Engineer: The target is holo-[acyl-carrier-protein] synthase from Alkaliphilus metalliredigens.

Target sequence: MIKGIGIDIIEIERIARALEKNPRFKERLFTLEENRGFIEKGGHPASIAGVFAAKEAVVKALGTGISNMKWKDIEVLKDSAGKPYIKLHNNALEIAYSKNINEIFISISHSKENAVAQAIAT

Starting nanobody sequence: ELQLVESGGGLVQAGGSLTVSCAASGFDIDDYYMHWSRQAPGKERELVATIDPFDIINYADTVKGRFTISRDNAKNTLYLQMNSLKPEDTAMYYCARSESPGSRNKYWGQGTQVTVSG

Predicted structure:
Amino acid sequence: MIKGIGIDIIEIERIARALEKNPRFKERLFTLEENRGFIEKGGHPASIAGVFAAKEAVVKALGTGISNMKWKDIEVLKDSAGKPYIKLHNNALEIAYSKNINEIFISISHSKENAVAQAIAT
Amino acid sequence: ELQLVESGGGLVQAGGSLTVSCAASGFDIDDYYMHWSRQAPGKERELVATIDPFDIINYADTVKGRFTISRDNAKNTLYLQMNSLKPEDTAMYYCARSESPGSRNKYWGQGTQVTVSG
Repeated sequence: MIKGIGIDIIEIERIARALEKNPRFKERLFTLEENRGFIEKGGHPASIAGVFAAKEAVVKALGTGISNMKWKDIEVLKDSAGKPYIKLHNNALEIAYSKNINEIFISISHSKENAVAQAIAT
Repeated sequence: ELQLVESGGGLVQAGGSLTVSCAASGFDIDDYYMHWSRQAPGKERELVATIDPFDIINYADTVKGRFTISRDNAKNTLYLQMNSLKPEDTAMYYCARSESPGSRNKYWGQGTQVTVSG
């Protein structure tokens, strides 16, 4: 039933420094909808770190690494209750199909210093 | 098809400088964890420097302060600027792509030889 598990942890301070240096990575790594969500939450590094940790956890759960996927192909969205969920696009979706993965569940948590995310592929 | 092609290696005197390059095709280097590794004759391949999609950089202790990793996204090329070279830096230098530093699914170039005499 479980076809893959991934976990990732990202130091929030490193995201804060990346934002100060060159925030253009947000346009490269995140969809317009994901970036809109960051703005609504005040642009805090913790939110960005959590979403990218979730993308990395999903890649690990798929078991192939990023391969020829784009980070935007792994979209972290929120439902009406604010619960995060995954939408796959393009090559990420094709990889999930090839591995008979029907659904990927995620959870994201923060401490003061780190964001952590887990992904379970079923 | 994914390709990584290193160039710029050569012979250099101890204390000198050299820049090696890695031209990538088939993917955008700014989306991936990129790194330089090196292998001296009879030794295991060792990680030298990494750069991730957030431009977070890490160096091996043996090269900190002397080597600089960078990339030019417009040219899709990864660089390693090597200063204050020592004979122990003599090695085949490899460019690679991975999901994270030290992770599985690495894709390697053919390498470029750097020889430090002196």

Analyst: Every structure and every change in binding here is a computed prediction, with nothing measured.

Engineer: The first trial is I56→L in the binder's CDR2, where isoleucine rests against target R14. With this swap, is binding tightened or loosened?

Analyst: Tightened, by the look of the prediction. Leucine keeps R14 and also reaches target R17 and A18, probably because its branch sits farther out and fits that helix better. This variant becomes the parent sequence, the best so far, on which new swaps are made and judged.

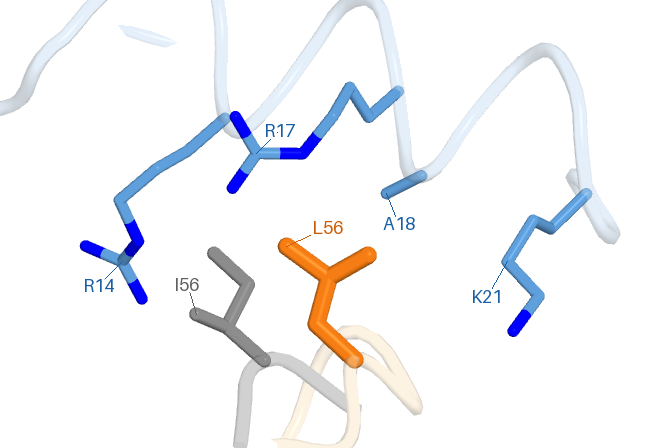
I56→L, with the old side chain in gray, the new one in orange, and target R14, R17, A18 and K21 in blue. Each close-up shows one of several predicted models, with close polar atoms joined by dashes; the discussion ignores those that don't recur across predictions.

Engineer: In CDR2, D55 forms a salt bridge with target R28, and L56 lies along target R14, R17 and A18. Say whether D55→G/L56→D raises binding.

Analyst: It doesn't; predicted binding falls sharply, and no reliable pose emerges. Glycine removes a charge and may loosen the loop, but this trial cannot assign the loss to either swap.

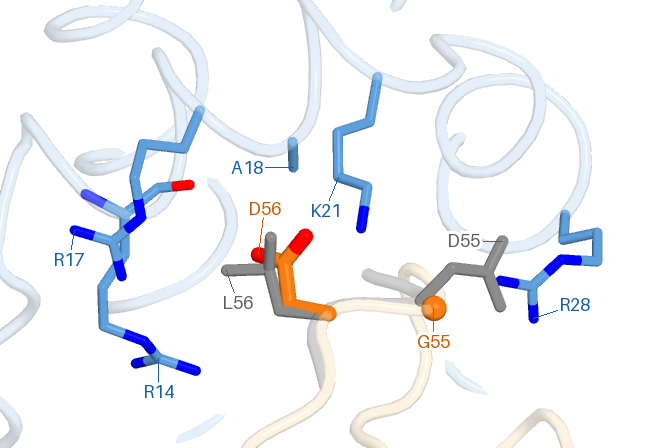
D55→G/L56→D laid onto the parent sequence's pose, with target R14, R17, A18, K21 and R28.

Engineer: In CDR1, G26 grazes target N68 and D28 pairs with target K70. Does G26→N/D28→W improve binding, or is it a liability?

Analyst: It's a severe liability in the prediction, leaving the binder's placement uncertain. Lost glycine flexibility, lost charge or tryptophan's bulk could each contribute.

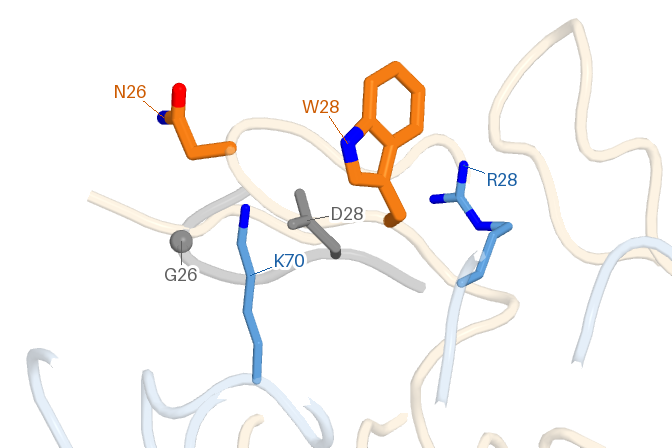
G26→N/D28→W with target R28 and K70.

Engineer: D31 in CDR1 sits against target K70 and W71, with a salt bridge to the lysine and a backbone hydrogen bond to the tryptophan. Is D31→W worth pursuing for binding?

Analyst: No, it is predicted to bind worse. There is no dependable pose to inspect, but a large neutral ring plausibly suits this spot less than a small acid.

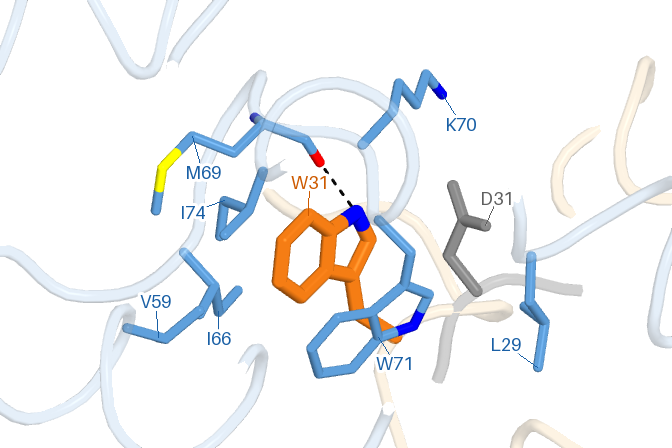
D31→W among target L29, M69, K70 and W71.

Engineer: D31 thus keeps its hold on target K70 and W71, while F54 in CDR2 nestles among target R14, I15, F25, L29 and F52. What happens to binding when the binder carries D31→P/F54→N?

Analyst: Binding is expected to deteriorate greatly, and the complex has no convincing arrangement. Proline constrains the backbone and asparagine offers little to a hydrophobic pocket, so either could be responsible.

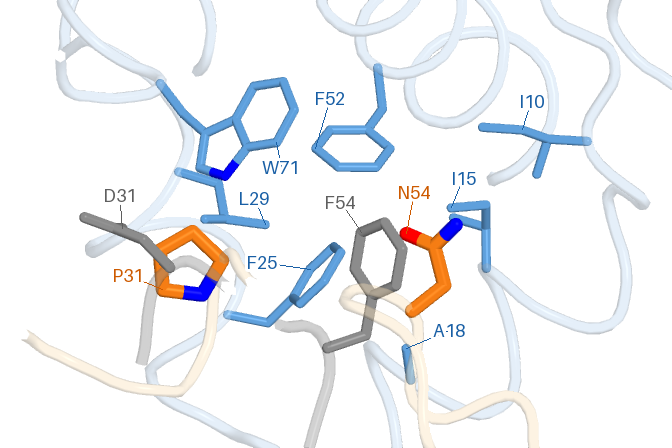
D31→P/F54→N with target I15, F25, L29, F52 and W71.

Engineer: Y33 in CDR1 hydrogen-bonds to target R14 and E56, while P101 in CDR3 has no lasting contact. Is this binder improved by Y33→Q/P101→Q?

Analyst: It appears not; predicted binding hardly changes, so the parent sequence stays. Q33 lets go of the target, Q101 leans on target K60, and binder E99 loses its hydrogen bond to the backbone of target I66. The gain may offset the losses, or these contacts may all matter little.

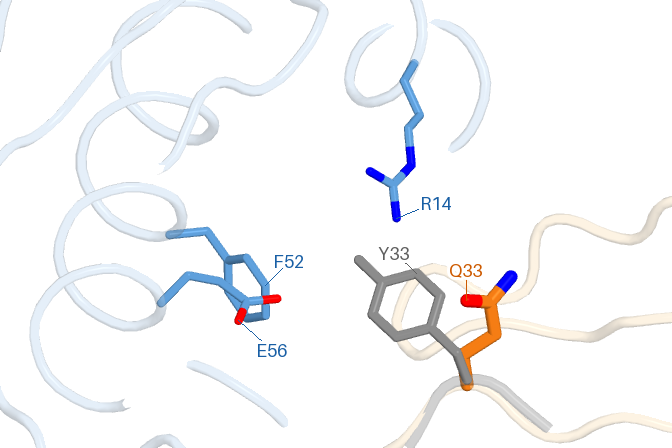
Y33→Q with target R14, F52 and E56.

Engineer: Y33 still bonds to target R14 and E56, and E99 in CDR3 touches target G65 and bonds to the I66 backbone. With Y33→W/E99→W, is binding tightened or loosened?

Analyst: Loosened a great deal, going by the prediction, with no trustworthy pose. The bulky indoles may be hard to accommodate, though their effects cannot be separated.

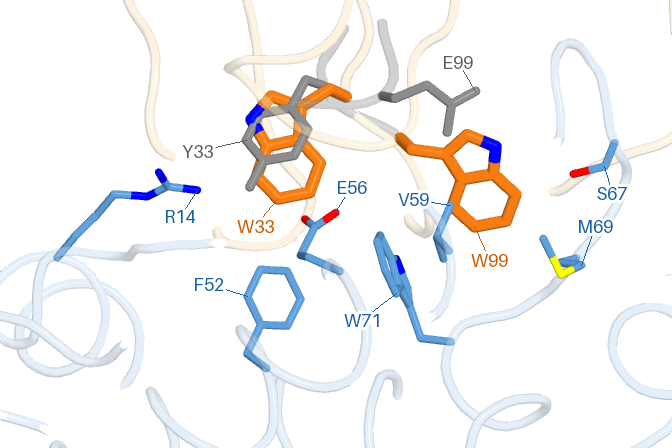
Y33→W/E99→W with target R14, E56, V59, M69 and W71.

Engineer: Binder D55 has that salt bridge to target R28. Say whether D55→Q alone raises binding.

Analyst: It doesn't; it lowers predicted binding, and the docking becomes uncertain. Glutamine is polar but longer and uncharged, which suggests that aspartate's charge or compact shape helps this part of CDR2.

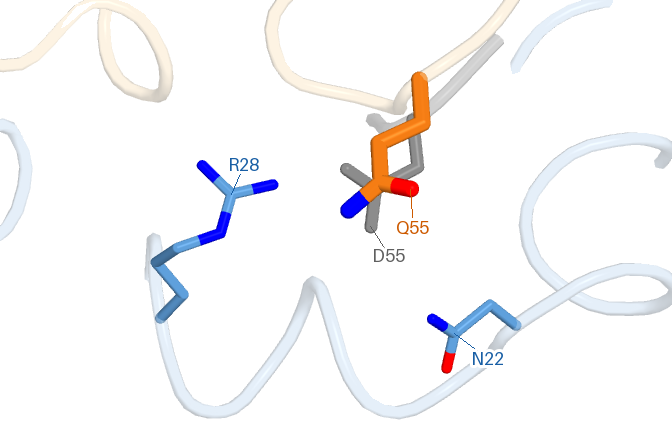
D55→Q with target N22 and R28.

Engineer: Another CDR2 acid, D52, pairs with target R14. Does D52→K improve binding, or is it a liability?

Analyst: It's a predicted liability, and no clear binding mode appears. Lysine would put a positive charge beside the arginine, probably turning attraction into repulsion.

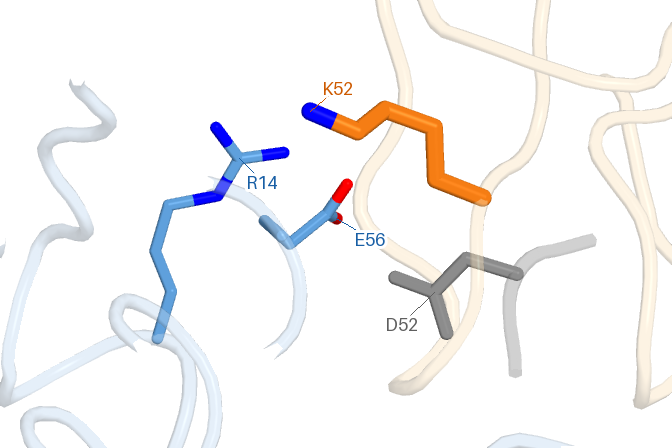
D52→K with target R14 and E56.

Engineer: In CDR3, E99 meets target G65 and the I66 backbone, and S100 has no regular partner. Is the E99→Y/S100→Y variant worth pursuing for binding?

Analyst: Yes, it is predicted to bind far better and becomes the parent sequence. Y99 lies against target V59, G65, M69 and W71, and hydrogen-bonds to S67 and the backbones of S67 and M69. Y100 covers target V59 and K60. Elsewhere, binder D28 and D31 release target K70, D31 pairs with target R28, and binder Y32 bonds to the M69 backbone. The rings probably bury nonpolar surface while Y99 also satisfies the target loop's polar groups, but the credit belongs to the pair.

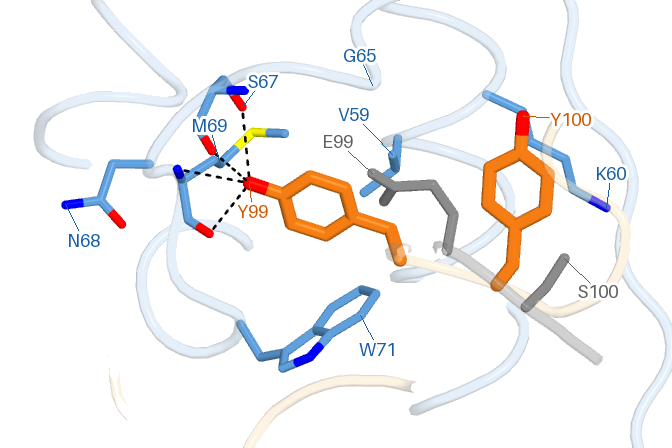
E99→Y/S100→Y with target V59, K60, G65, S67, M69 and W71.

Engineer: Binder F54 now sits among target I15, A18, F25, L29 and F52. What happens to binding with F54→V?

Analyst: Modelled binding deteriorates steeply. Valine reaches only A18 and F25, and salt bridges rearrange elsewhere. Being hydrophobic seems insufficient if the side chain is too short to fill this pocket between helices.

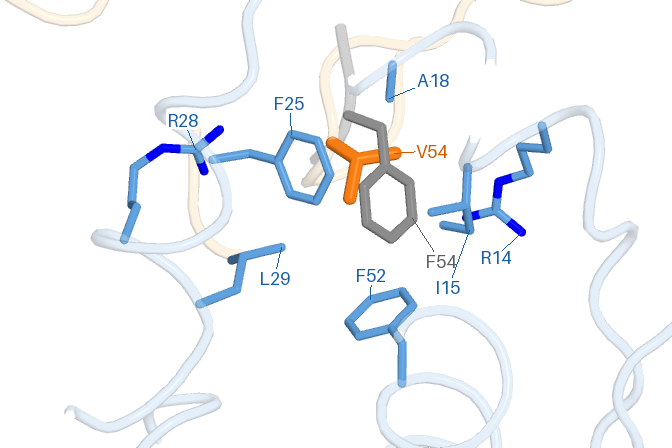
F54→V with target I15, A18, F25, L29 and F52.

Engineer: D30 in CDR1 holds target R28 through packing, a salt bridge and a backbone hydrogen bond, and binder P101 has no stable contact. Is this binder improved by D30→L/P101→E?

Analyst: It appears so; predicted binding rises, and both swaps enter the parent sequence. L30 gives up the salt bridge but keeps the packing and backbone bond, E101 finds no consistent partner, and binder D55 settles against target K21. These contacts don't readily explain the gain.

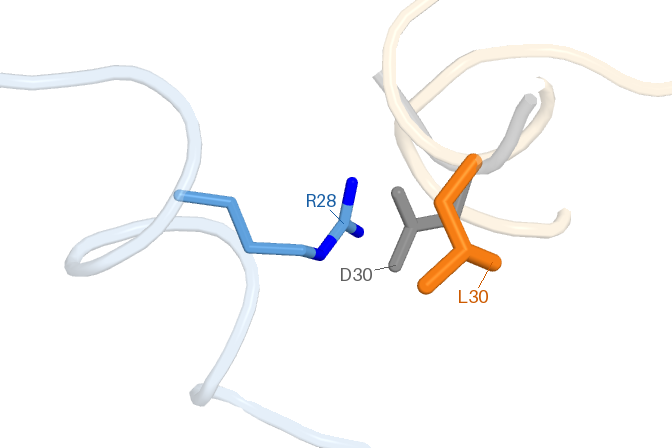
D30→L with target R28.

Engineer: Binder F54 is surrounded by target R14, I15, A18, F25, L29 and F52. With F54→Q, is binding tightened or loosened?

Analyst: Greatly loosened, as computed, and the binder has no well-defined position. A flexible polar amide is probably a poor substitute for a ring among mostly nonpolar neighbors.

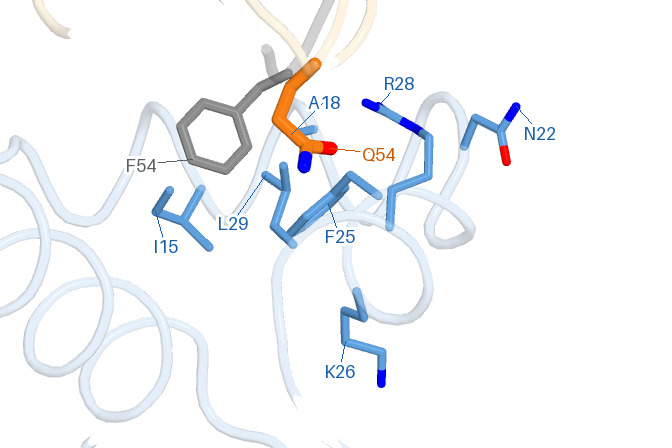
F54→Q laid onto the parent sequence's pose, with target I15, A18, F25 and L29.

Engineer: F54 keeps that pocket, while binder Y99 engages target V59, G65, S67, M69 and W71. Say whether F54→R/Y99→Q raises binding.

Analyst: It doesn't; predicted binding drops heavily. R54 touches only target I10 and F52. Q99 retains V59, M69 and a hydrogen bond to S67, but loses G65, W71 and the backbone bonds. Binder Y33 and D52 also lose their bonds to target R14. Removing either ring could account for the drop.

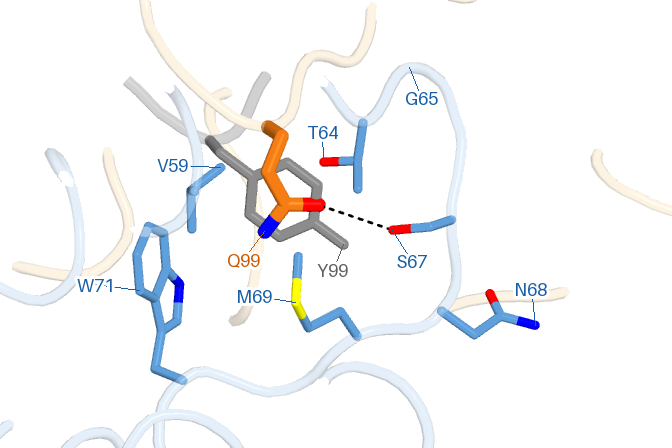
Y99→Q with target V59, G65, S67, M69 and W71.

Engineer: Take F54→R by itself, replacing the ring that touches target I15, F25, L29 and their neighbors. Does it improve binding, or is it a liability?

Analyst: It's a major predicted liability even with Y99 in place, and yields no credible pose. Burying a charge in that oily pocket is the likely cost.

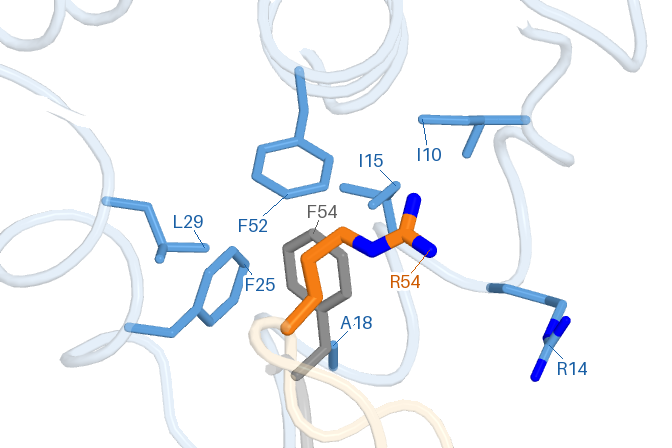
F54→R with target I10, I15, F25, L29 and F52.

Engineer: Binder D52 still forms its salt bridge with target R14. Is D52→N worth pursuing for binding?

Analyst: No, it is expected to bind worse. N52 makes no persistent contact, and binder Y33 and F54 lose their links to R14 too. Asparagine is nearly the same shape as aspartate, so the charge is probably what holds the arginine in place.

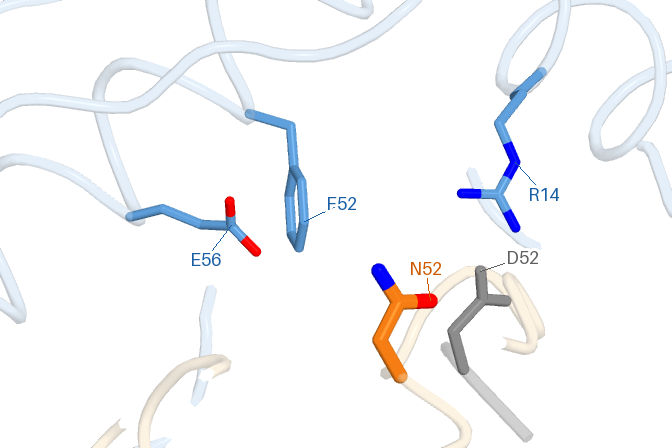
D52→N with target R14, F52 and E56.

Engineer: Binder L56 now rests only on target R14. What happens to binding when the binder carries L56→D?

Analyst: Predicted binding improves, and the swap joins the parent sequence. D56 forms a salt bridge with target R17, although binder D55 loses touch with target K21. An acid seems to suit this arginine-bearing helix. That casts suspicion on the glycine in D55→G/L56→D, though the surrounding sequence differs between those trials.

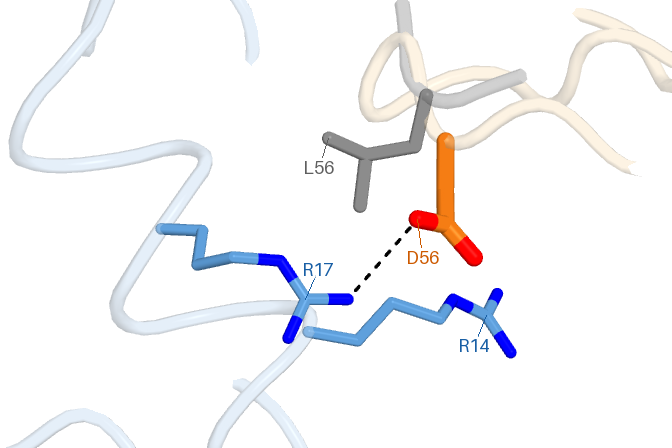
L56→D with target R14 and R17.

Engineer: Binder Y99 contacts target V59, G65, S67, M69 and W71, and Y100 lies on target E56, V59 and K60. Is this binder improved by Y99→E/Y100→F?

Analyst: It appears not; modelled binding worsens greatly, and the pose shifts. E99 keeps only G65, whereas F100 retains its tyrosine's partners. That points toward position 99 as the cause, without isolating it.

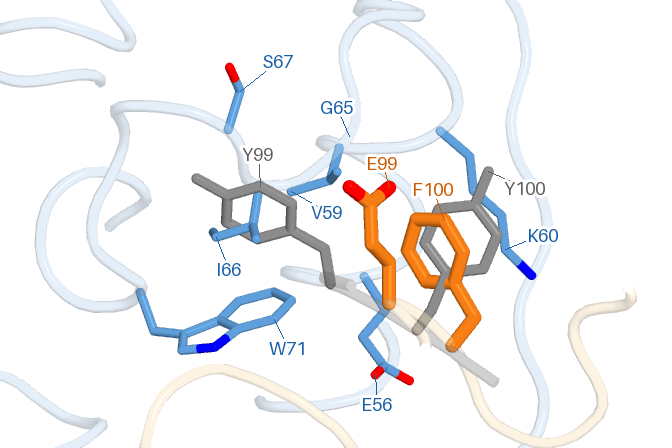
Y99→E/Y100→F with target E56, V59, K60, G65, S67 and W71.

Engineer: P53 in CDR2 touches target L29 and makes a backbone hydrogen bond to target R28. With P53→L, is binding tightened or loosened?

Analyst: Loosened, according to the prediction. Leucine keeps L29 and adds target F52, but binder positions 53 and 30 lose their backbone bonds to R28. Binder Y33 also loses its bond to target R14 and its packing against target E56. Proline's compact, rigid ring may keep these neighbors aligned.

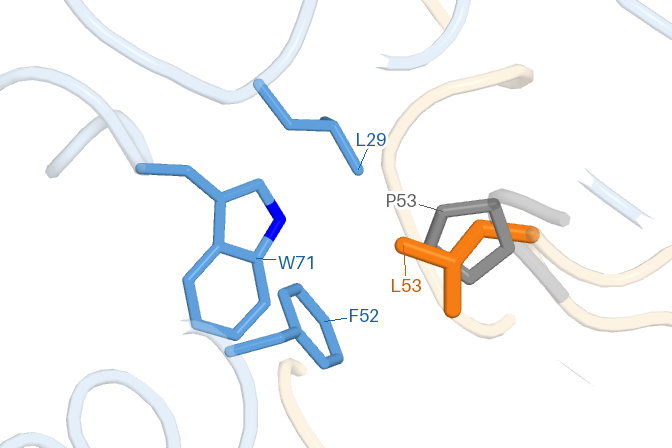
P53→L with target L29, F52 and W71.

Engineer: Which design ranks best overall?

Analyst: The one carrying D30→L/I56→D/E99→Y/S100→Y/P101→E relative to the start. It is predicted to bind far better than the starting nanobody, with a confidently modelled interface.

Its sequence: ELQLVESGGGLVQAGGSLTVSCAASGFDILDYYMHWSRQAPGKERELVATIDPFDDINYADTVKGRFTISRDNAKNTLYLQMNSLKPEDTAMYYCARSYYEGSRNKYWGQGTQVTVSG

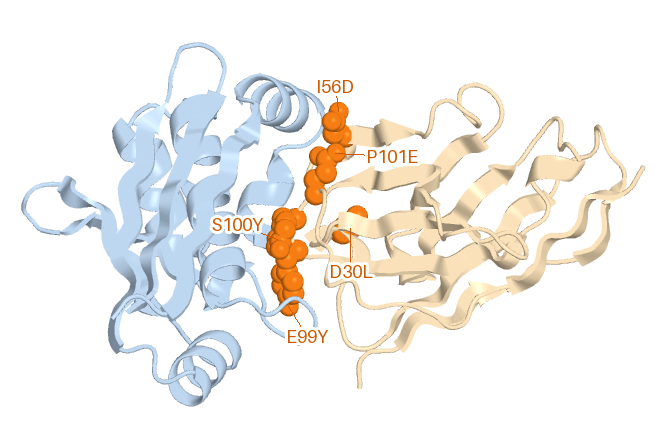
The whole complex, with the target in pale blue, the binder in pale orange and side chains that differ from the start as orange spheres.

Engineer: What does this target want from a binder?

Analyst: The predictions favor aromatic anchors in CDR2 and CDR3. Phenylalanine at binder 54 fills the pocket lined by target I15, A18, F25, L29 and F52. Tyrosine at 99 combines packing against target V59 and W71 with hydrogen bonds to the target loop at S67 and M69, while a ring at 100 covers target V59 and K60.

Around those anchors, they favor short acids facing arginines: binder D31 with target R28, D52 with target R14, and D56 with target R17. They also favor keeping binder P53 and D55. Some salt bridges look dispensable, since improved variants give up those from binder D28 and D30.

They argue against small, polar or charged residues at 54, neutralizing or reversing the charge at 52, and extra bulk at 31 or 53. Replacing Y99 also looks risky, although that evidence comes only from paired swaps.